Biochemist: The target is a 2'-5' RNA ligase family protein from a Candidatus Lokiarchaeota archaeon, possibly a single domain of it. Its site mixes aromatic side chains with lysines and arginines, and our design is a 66-residue minibinder.

Target: MSKVYTSAVVIIPPKKIWNSIQEIRRKHDPQINRWMPHINLLYPFKSEDEFSALEARFREVCTTIQPFTIKLEEFWFFKHRYQTYTVWLKPEPKDKIVNFQKSLLPLVPNCNDVNSFKGGYIPHLSVGKFKGTYKIKRIINSLQKDWNEIEFLLDRIFFISREQNKSSSFTIKKEIMLKSG

Starting binder: LSEETKEKLYDLVFFNQDIVAEYAQAVANGESTSGISSIPDGLSEEELEEILKIKRDMKAEGIPVN

Here is the predicted structure of the unmutated complex.
């Protein structure tokens, strides 16, 4: 029943739009080999041996929820100590993503770690980590100048997991569709 | 610990957050930490405690790191 950092519930953009995201992550994201491009909904999550039972429960909720378009237009950052920064694409509409995430919480009430952030759950697609004396706004402006907005239909979510070993990558284990049609 | 060492440990946590979170959870639960590979060998007990403090502080600051 405990949570594990080897599994998550995520939104994943379709592979056809990964190239521009991965170009940035290749340069700046130390987690590129562990995580596919993703927006966390629940992390940490339940052990993989619970996935089949949870999939059925998640499907019951998700099939009642209308798909919607997510847009990735703007780069934002979180500032941390020692001049370290996380740079991320802000998925819009934020309110729909937040409300969707909220509807999943009753299924796994202890998997609420992402909701404990200051200001609550902040949906984001991380693209890199930075450290140094450079002004982060210059980095953001450079990324933004070359960025063409991408969008995709949120019509499914995923349970992902990895093995506990040192080089493991997250892989998709369950695919859960939102309301059809 | 010197400020320079604290900054090095902060960088370790920042760039390896999911593994450090796994390590912190194992410590909190009284579980084995062997096989959690992103933590360098040879860290003193004080340095390991600083890593755990950094992880707690990041969570308390409420700023997403992953």

How do they fit together?

Structural biologist: The binder's first helix lies against target His80, Tyr82 and Lys129, its second meets target Arg34 and Tyr5, and its tail runs past target Phe78, Phe117 and His124. Every structure and effect on binding here comes from computation, with nothing measured.

Biochemist: Take binder phenylalanine 15 to tyrosine and aspartate 18 to valine. Is that variant predicted to be stronger or weaker than the start?

Structural biologist: Far weaker, so the start remains the incumbent, our best so far. Phe15 rests on target Pro30 and Lys129, and Asp18 forms a salt bridge with target Arg34. The variant has no reliable placement. Losing that charge pair may contribute, but neither change is isolated.

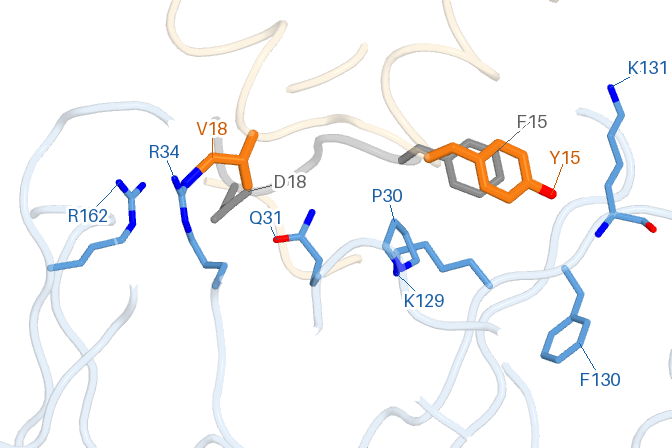
Phenylalanine 15 to tyrosine and aspartate 18 to valine, with old side chains gray, new ones orange, and target residues including Pro30, Arg34 and Lys129 blue. Throughout, dashed lines are the polar contacts of just the one model drawn; the text goes by what most predictions agree on, which may be fewer bonds.

Biochemist: Would phenylalanine 15 to aspartate, isoleucine 19 to leucine and proline 64 to tyrosine bind better or worse?

Structural biologist: About the same in prediction, so the incumbent stays. Asp15 pairs with target Lys129 and Leu19 reaches target Lys166, but Tyr64 keeps only target Phe117, losing Phe78 and His124. Gains and losses may cancel.

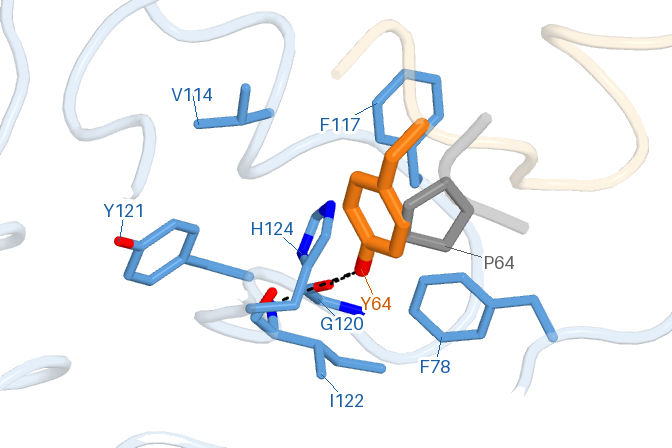
Proline 64 to tyrosine, with target Phe78, Phe117 and His124.

Biochemist: Do phenylalanine 15 to aspartate and glutamine 17 to phenylalanine tend to improve or spoil binding?

Structural biologist: They improve predicted binding, and both carry forward. Asp15 keeps the old contacts with target Pro30, Gln31 and Lys129, adding a salt bridge to that lysine. Gln17 only grazes target Lys129, whereas Phe17 lies against target Tyr43. Either charge matching or aromatic packing could be responsible.

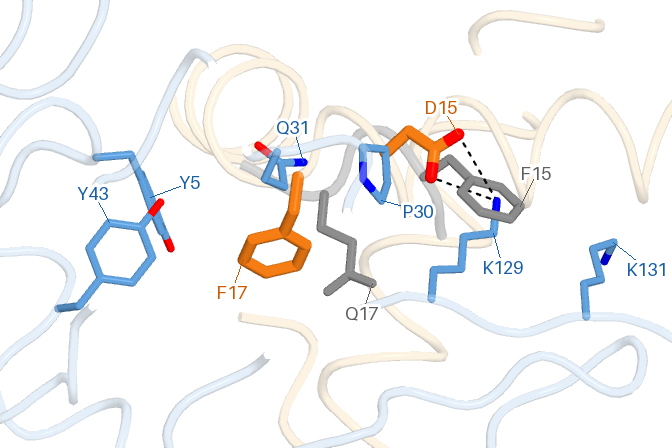
Phenylalanine 15 to aspartate and glutamine 17 to phenylalanine, with target Pro30, Tyr43 and Lys129.

Biochemist: Is the binder stronger or weaker with alanine 21 to glutamine, glycine 62 to lysine and asparagine 66 to isoleucine?

Structural biologist: Stronger, as modelled, making this the incumbent. Gln21 stays on target Tyr5. Lys62 adds contact with target Phe117, and Ile66 with target Trp35, both retaining their backbone hydrogen bonds. Their hydrocarbon portions plausibly suit those rings. Binder Tyr10 also gains a hydrogen bond to target Thr84.

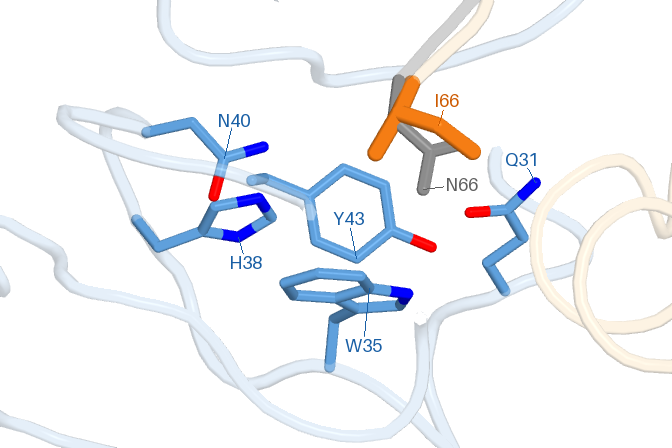
Asparagine 66 to isoleucine, with target Trp35, His38 and Tyr43.

Biochemist: Would threonine 5 to glutamate with methionine 58 to phenylalanine bind better or worse?

Structural biologist: Far worse, by prediction. Neither original residue steadily touches the target, and afterward Phe58 merely brushes target His80. Those contacts don't explain the drop, though the first helix's contacts shift, with Tyr10 leaving target Thr84.

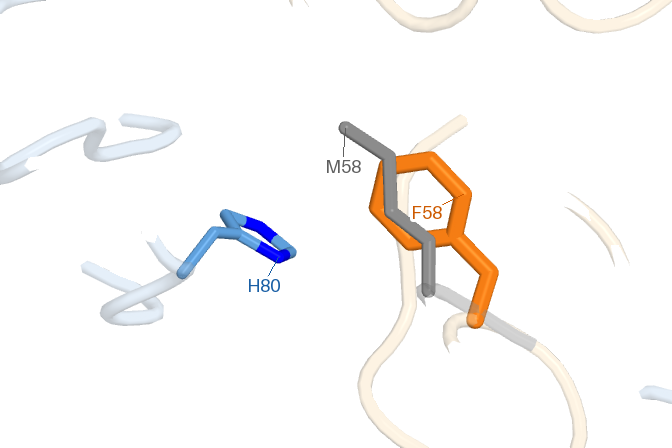
Methionine 58 to phenylalanine, with target His80.

Biochemist: Do phenylalanine 14 to tyrosine, isoleucine 19 to leucine and proline 64 to tyrosine improve or spoil things?

Structural biologist: They badly spoil predicted binding. Tyr14 gains a hydrogen bond to target Thr86 but loses phenylalanine's contacts with target His80, Tyr85 and Lys131. Leu19 and Tyr64 keep their predecessors' partners, so I suspect the added hydroxyl unseats the ring at 14, although nothing isolates that.

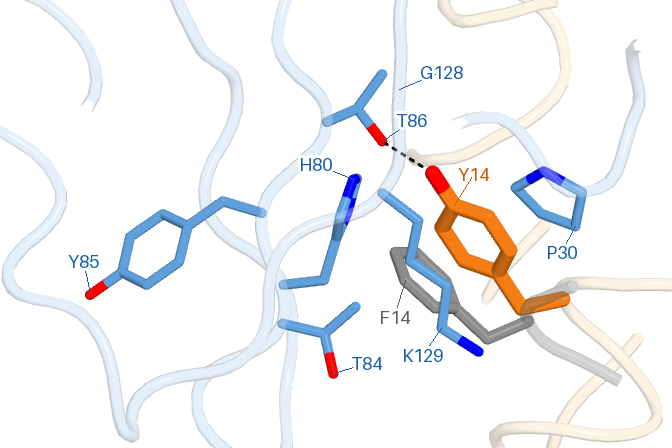
Phenylalanine 14 to tyrosine, with target His80, Tyr85 and Thr86.

Biochemist: Stronger or weaker with isoleucine 19 to tyrosine, glutamate 22 to methionine and glycine 35 to leucine?

Structural biologist: Weaker, as computed. Tyr19 adds hydrogen bonds to target Arg162 and the nearby backbone, but Met22 gives up glutamate's salt bridge to that arginine and its hydrogen bond to target Gln164. Position 35 stays peripheral. The new bonds may not repay the lost charge pair.

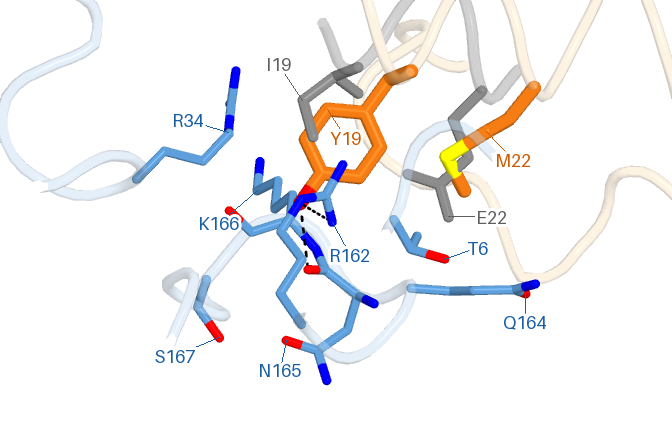
Isoleucine 19 to tyrosine and glutamate 22 to methionine, with target Arg34, Arg162 and Gln164.

Biochemist: Would serine 38 to aspartate and glutamate 45 to aspartate bind better or worse?

Structural biologist: Neither; the prediction is about level, and the incumbent stays. Asp38 turns a hydrogen bond with target Arg34 into a salt bridge, while position 45 makes no steady contact. Another acid may add little where binder Asp18 already pairs with that arginine.

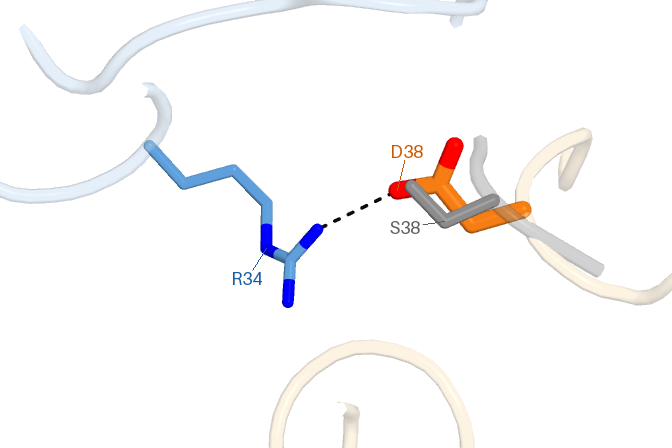
Serine 38 to aspartate, with target Arg34.

Biochemist: Do phenylalanine 17 to leucine, isoleucine 36 to leucine and glutamate 61 to lysine help or hurt?

Structural biologist: They hurt predicted binding. Positions 17 and 36 only skim the target in both incumbent and variant. Position 61 stays against target Arg81, so putting a positive charge there is a plausible cause.

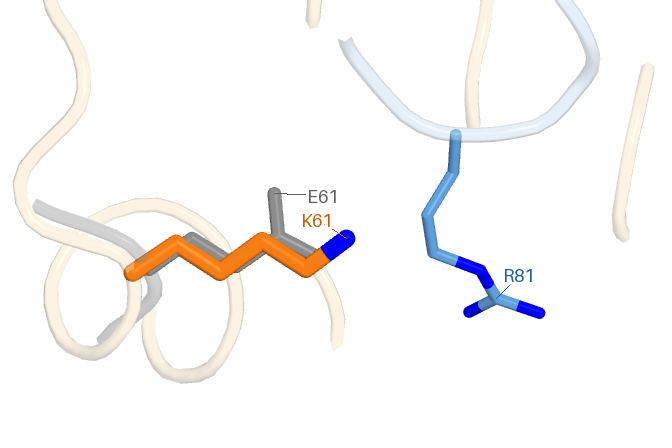
Glutamate 61 to lysine, with target Arg81.

Biochemist: Is a variant with tyrosine 10 to proline, lysine 59 to glutamate and proline 64 to glycine stronger or weaker?

Structural biologist: Far weaker in prediction, with no dependable bound arrangement. In the incumbent, Tyr10 hydrogen-bonds to target Arg81 and Thr84, Lys59 bonds to target Tyr5, and Pro64 nestles among target rings. Proline could disrupt the first helix, while glycine could loosen the tail.

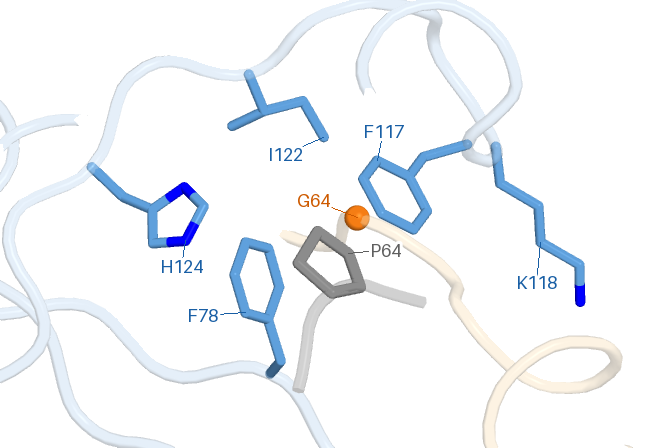
Proline 64 to glycine, overlaid on the earlier design's pose, with target Phe78, Phe117 and His124.

Biochemist: Would aspartate 15 to tryptophan, glutamine 25 to isoleucine and isoleucine 66 to valine bind better or worse?

Structural biologist: Far worse, as modelled. Trp15 spreads over more surface but forfeits aspartate's salt bridge, which in this incumbent goes to target Lys131. Ile25 loses the hydrogen bond to target Lys3's backbone, and Val66 trades target Trp35 for Tyr43. Extra bulk seems a poor substitute for those polar partnerships.

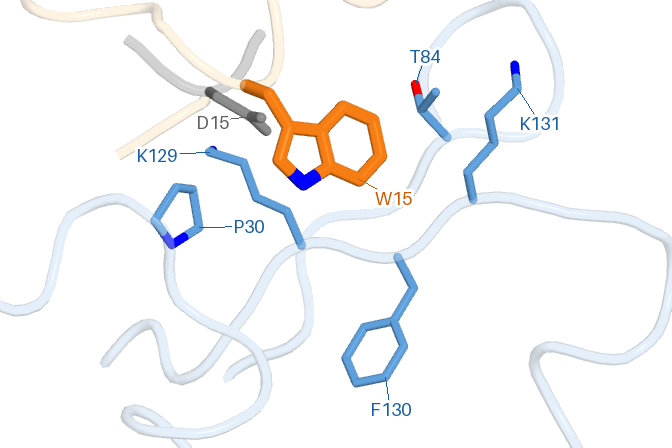
Aspartate 15 to tryptophan, with target Pro30, Lys129 and Lys131.

Biochemist: Do proline 40 to phenylalanine, glutamate 45 to aspartate and lysine 55 to tyrosine improve or spoil binding?

Structural biologist: They improve it in prediction, and all three join the incumbent. None of the old residues makes steady contact, and of the new only Tyr55 grazes the target, at Tyr5. The effect may be indirect: binder Asp18 now meets target Gln31 and Trp35, and binder Gln21 hydrogen-bonds to target Tyr43.

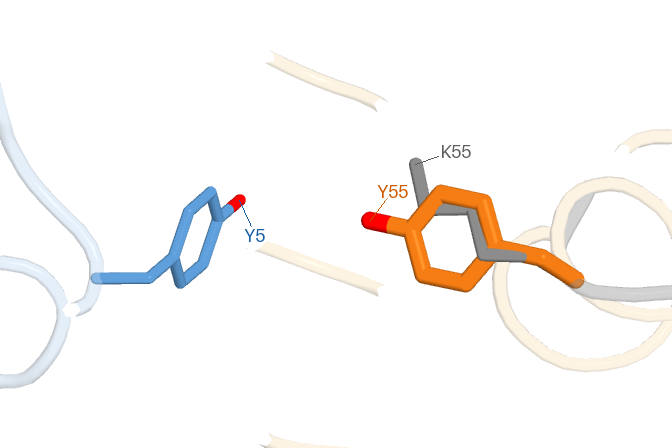
Lysine 55 to tyrosine, with target Tyr5.

Biochemist: Stronger or weaker with phenylalanine 14 to histidine, asparagine 16 to phenylalanine and lysine 62 to glutamate?

Structural biologist: Much weaker, as computed. His14 bonds to target Thr86 but leaves target Tyr85 and Lys131, much as tyrosine does. Phe16 loses asparagine's hydrogen bond to target Arg34, while Glu62 retains the backbone bond to target Lys118. Poorer packing at 14 and the missing bond at 16 could both matter.

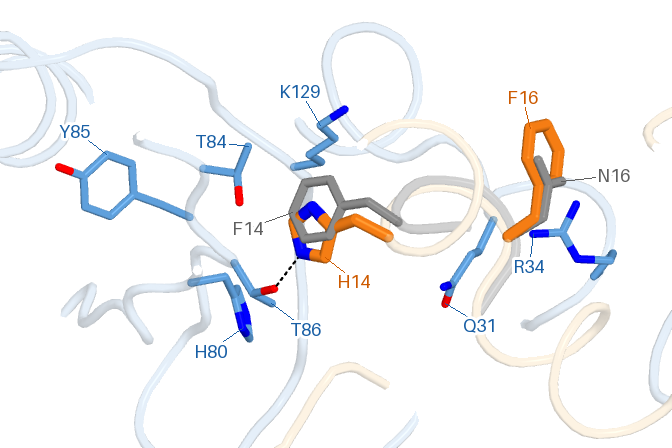
Phenylalanine 14 to histidine and asparagine 16 to phenylalanine, with target Arg34, Tyr85 and Thr86.

Biochemist: Would phenylalanine 14 to tryptophan, aspartate 15 to leucine and glutamine 25 to phenylalanine bind better or worse?

Structural biologist: Worse, by prediction. Trp14 reaches target Phe130 but abandons His80 and Tyr85, suggesting a larger ring fits differently. Leu15 cannot pair with target Lys131, and Phe25 touches target Lys3 without glutamine's hydrogen bond.

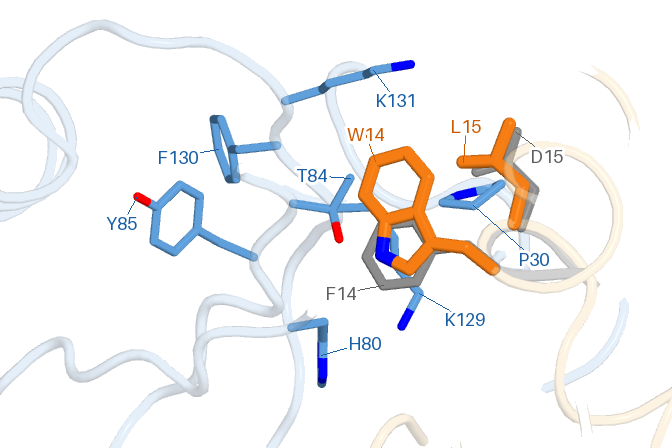
Phenylalanine 14 to tryptophan and aspartate 15 to leucine, with target His80, Tyr85 and Lys131.

Biochemist: Do asparagine 16 to methionine, aspartate 18 to asparagine and proline 64 to valine improve or spoil binding?

Structural biologist: They are predicted to spoil it severely, leaving no convincing placement. Asn16 and Asp18 both hold target Arg34; methionine lacks the former's amide, and asparagine the latter's charge. That may undo the grip, though replacing Pro64 could also disturb the tail.

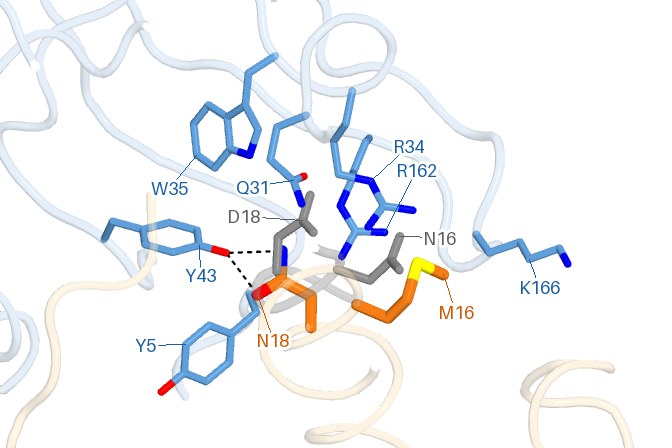
Aspartate 18 to asparagine and asparagine 16 to methionine, with target Gln31, Arg34 and Trp35.

Biochemist: Is the binder stronger or weaker with phenylalanine 14 to tyrosine, aspartate 18 to leucine and lysine 62 to aspartate?

Structural biologist: Far weaker in prediction, and its position is too uncertain to assign contacts. Leucine cannot reproduce Asp18's salt bridge to target Arg34 or hydrogen bond to target Trp35. The other changes may compound that by disturbing packing on target Tyr85 and Phe117.

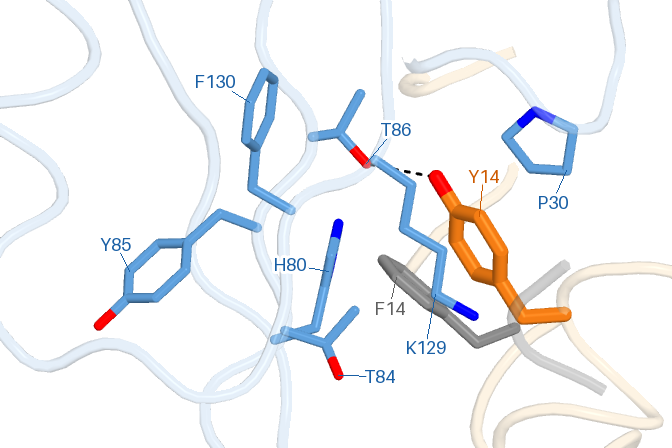
Phenylalanine 14 to tyrosine, with target His80, Thr84 and Lys129.

Biochemist: Would tyrosine 10 to lysine, glutamine 21 to asparagine and aspartate 57 to histidine bind better or worse?

Structural biologist: About the same, as modelled, so none is kept. Lys10 touches target Tyr82 but loses tyrosine's hydrogen bonds, while Asn21 preserves contacts with target Tyr5 and Tyr43. His57 exchanges a salt bridge to target Arg81 for packing there and a hydrogen bond to target Tyr82. New packing by binder Ile54 and Met58 may compensate.

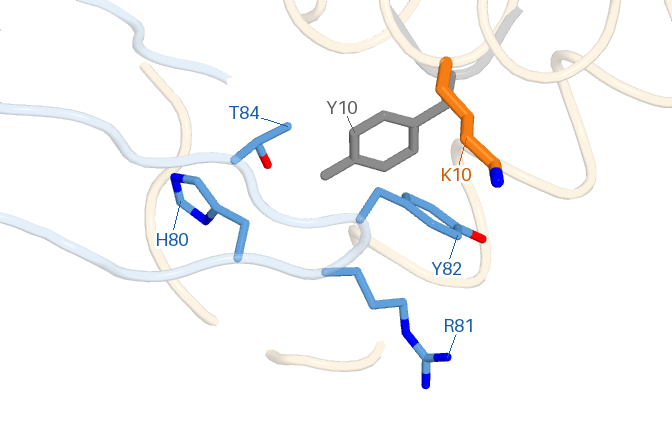
Tyrosine 10 to lysine, with target Arg81, Tyr82 and Thr84.

Biochemist: Do serine 38 to arginine, lysine 62 to arginine and isoleucine 63 to valine improve or spoil binding?

Structural biologist: They seem to do neither in prediction, so the incumbent stays. Arg38 loses serine's contact with target Lys166, Arg62 adds a hydrogen bond to target Ser116's backbone, and Val63 still touches target Phe78 and His80. The conservative tail changes appear to preserve its fit.

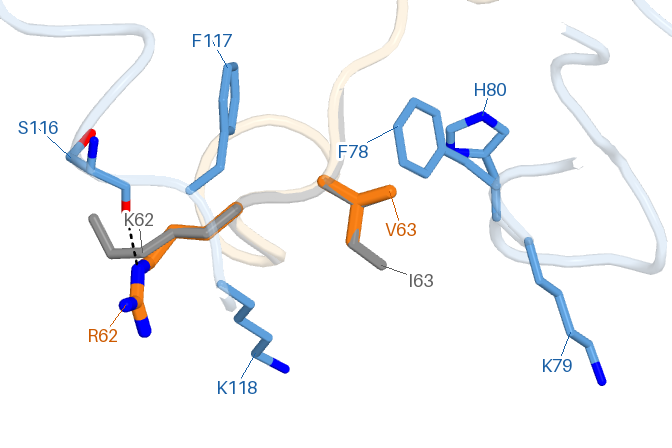
Lysine 62 to arginine and isoleucine 63 to valine, with target Phe78, His80, Ser116 and Phe117.

Biochemist: Which design comes out best overall?

Structural biologist: The incumbent carrying Asp15, Phe17, Gln21, Phe40, Asp45, Tyr55, Lys62 and Ile66. It is predicted to bind far better than the start, with a confidently modelled interface.

Final binder: LSEETKEKLYDLVFDNFDIVQEYAQAVANGESTSGISSIFDGLSDEELEEILKIYRDMKAEKIPVI

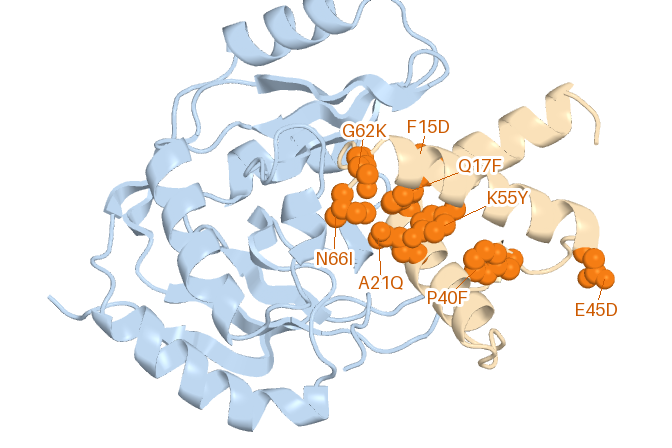
The final complex, with the target pale blue, the binder pale orange and side chains that differ from the start as orange spheres.

Biochemist: So what does this target want from a binder?

Structural biologist: The predictions favor acids facing its basic residues: binder Asp15 by target Lys129 or Lys131, Asp18 by target Arg34, Glu22 by target Arg162, and Glu61 by target Arg81. They favor phenylalanine at binder position 14, against target His80 and Tyr85, and hydrogen-bonding amides at 16, 21 and 25. In the tail, they favor backbone hydrogen bonds plus hydrocarbon against the target's rings, as Lys62, Ile63, Pro64 and Ile66 provide.

Variants fare worse when they remove the acid at 15, 18, 22 or 61, replace Phe14 with a polar or larger ring, or put proline in the first helix. Positions with little target contact can also matter in either direction. Because the changes come in groups, each single-position preference remains an inference.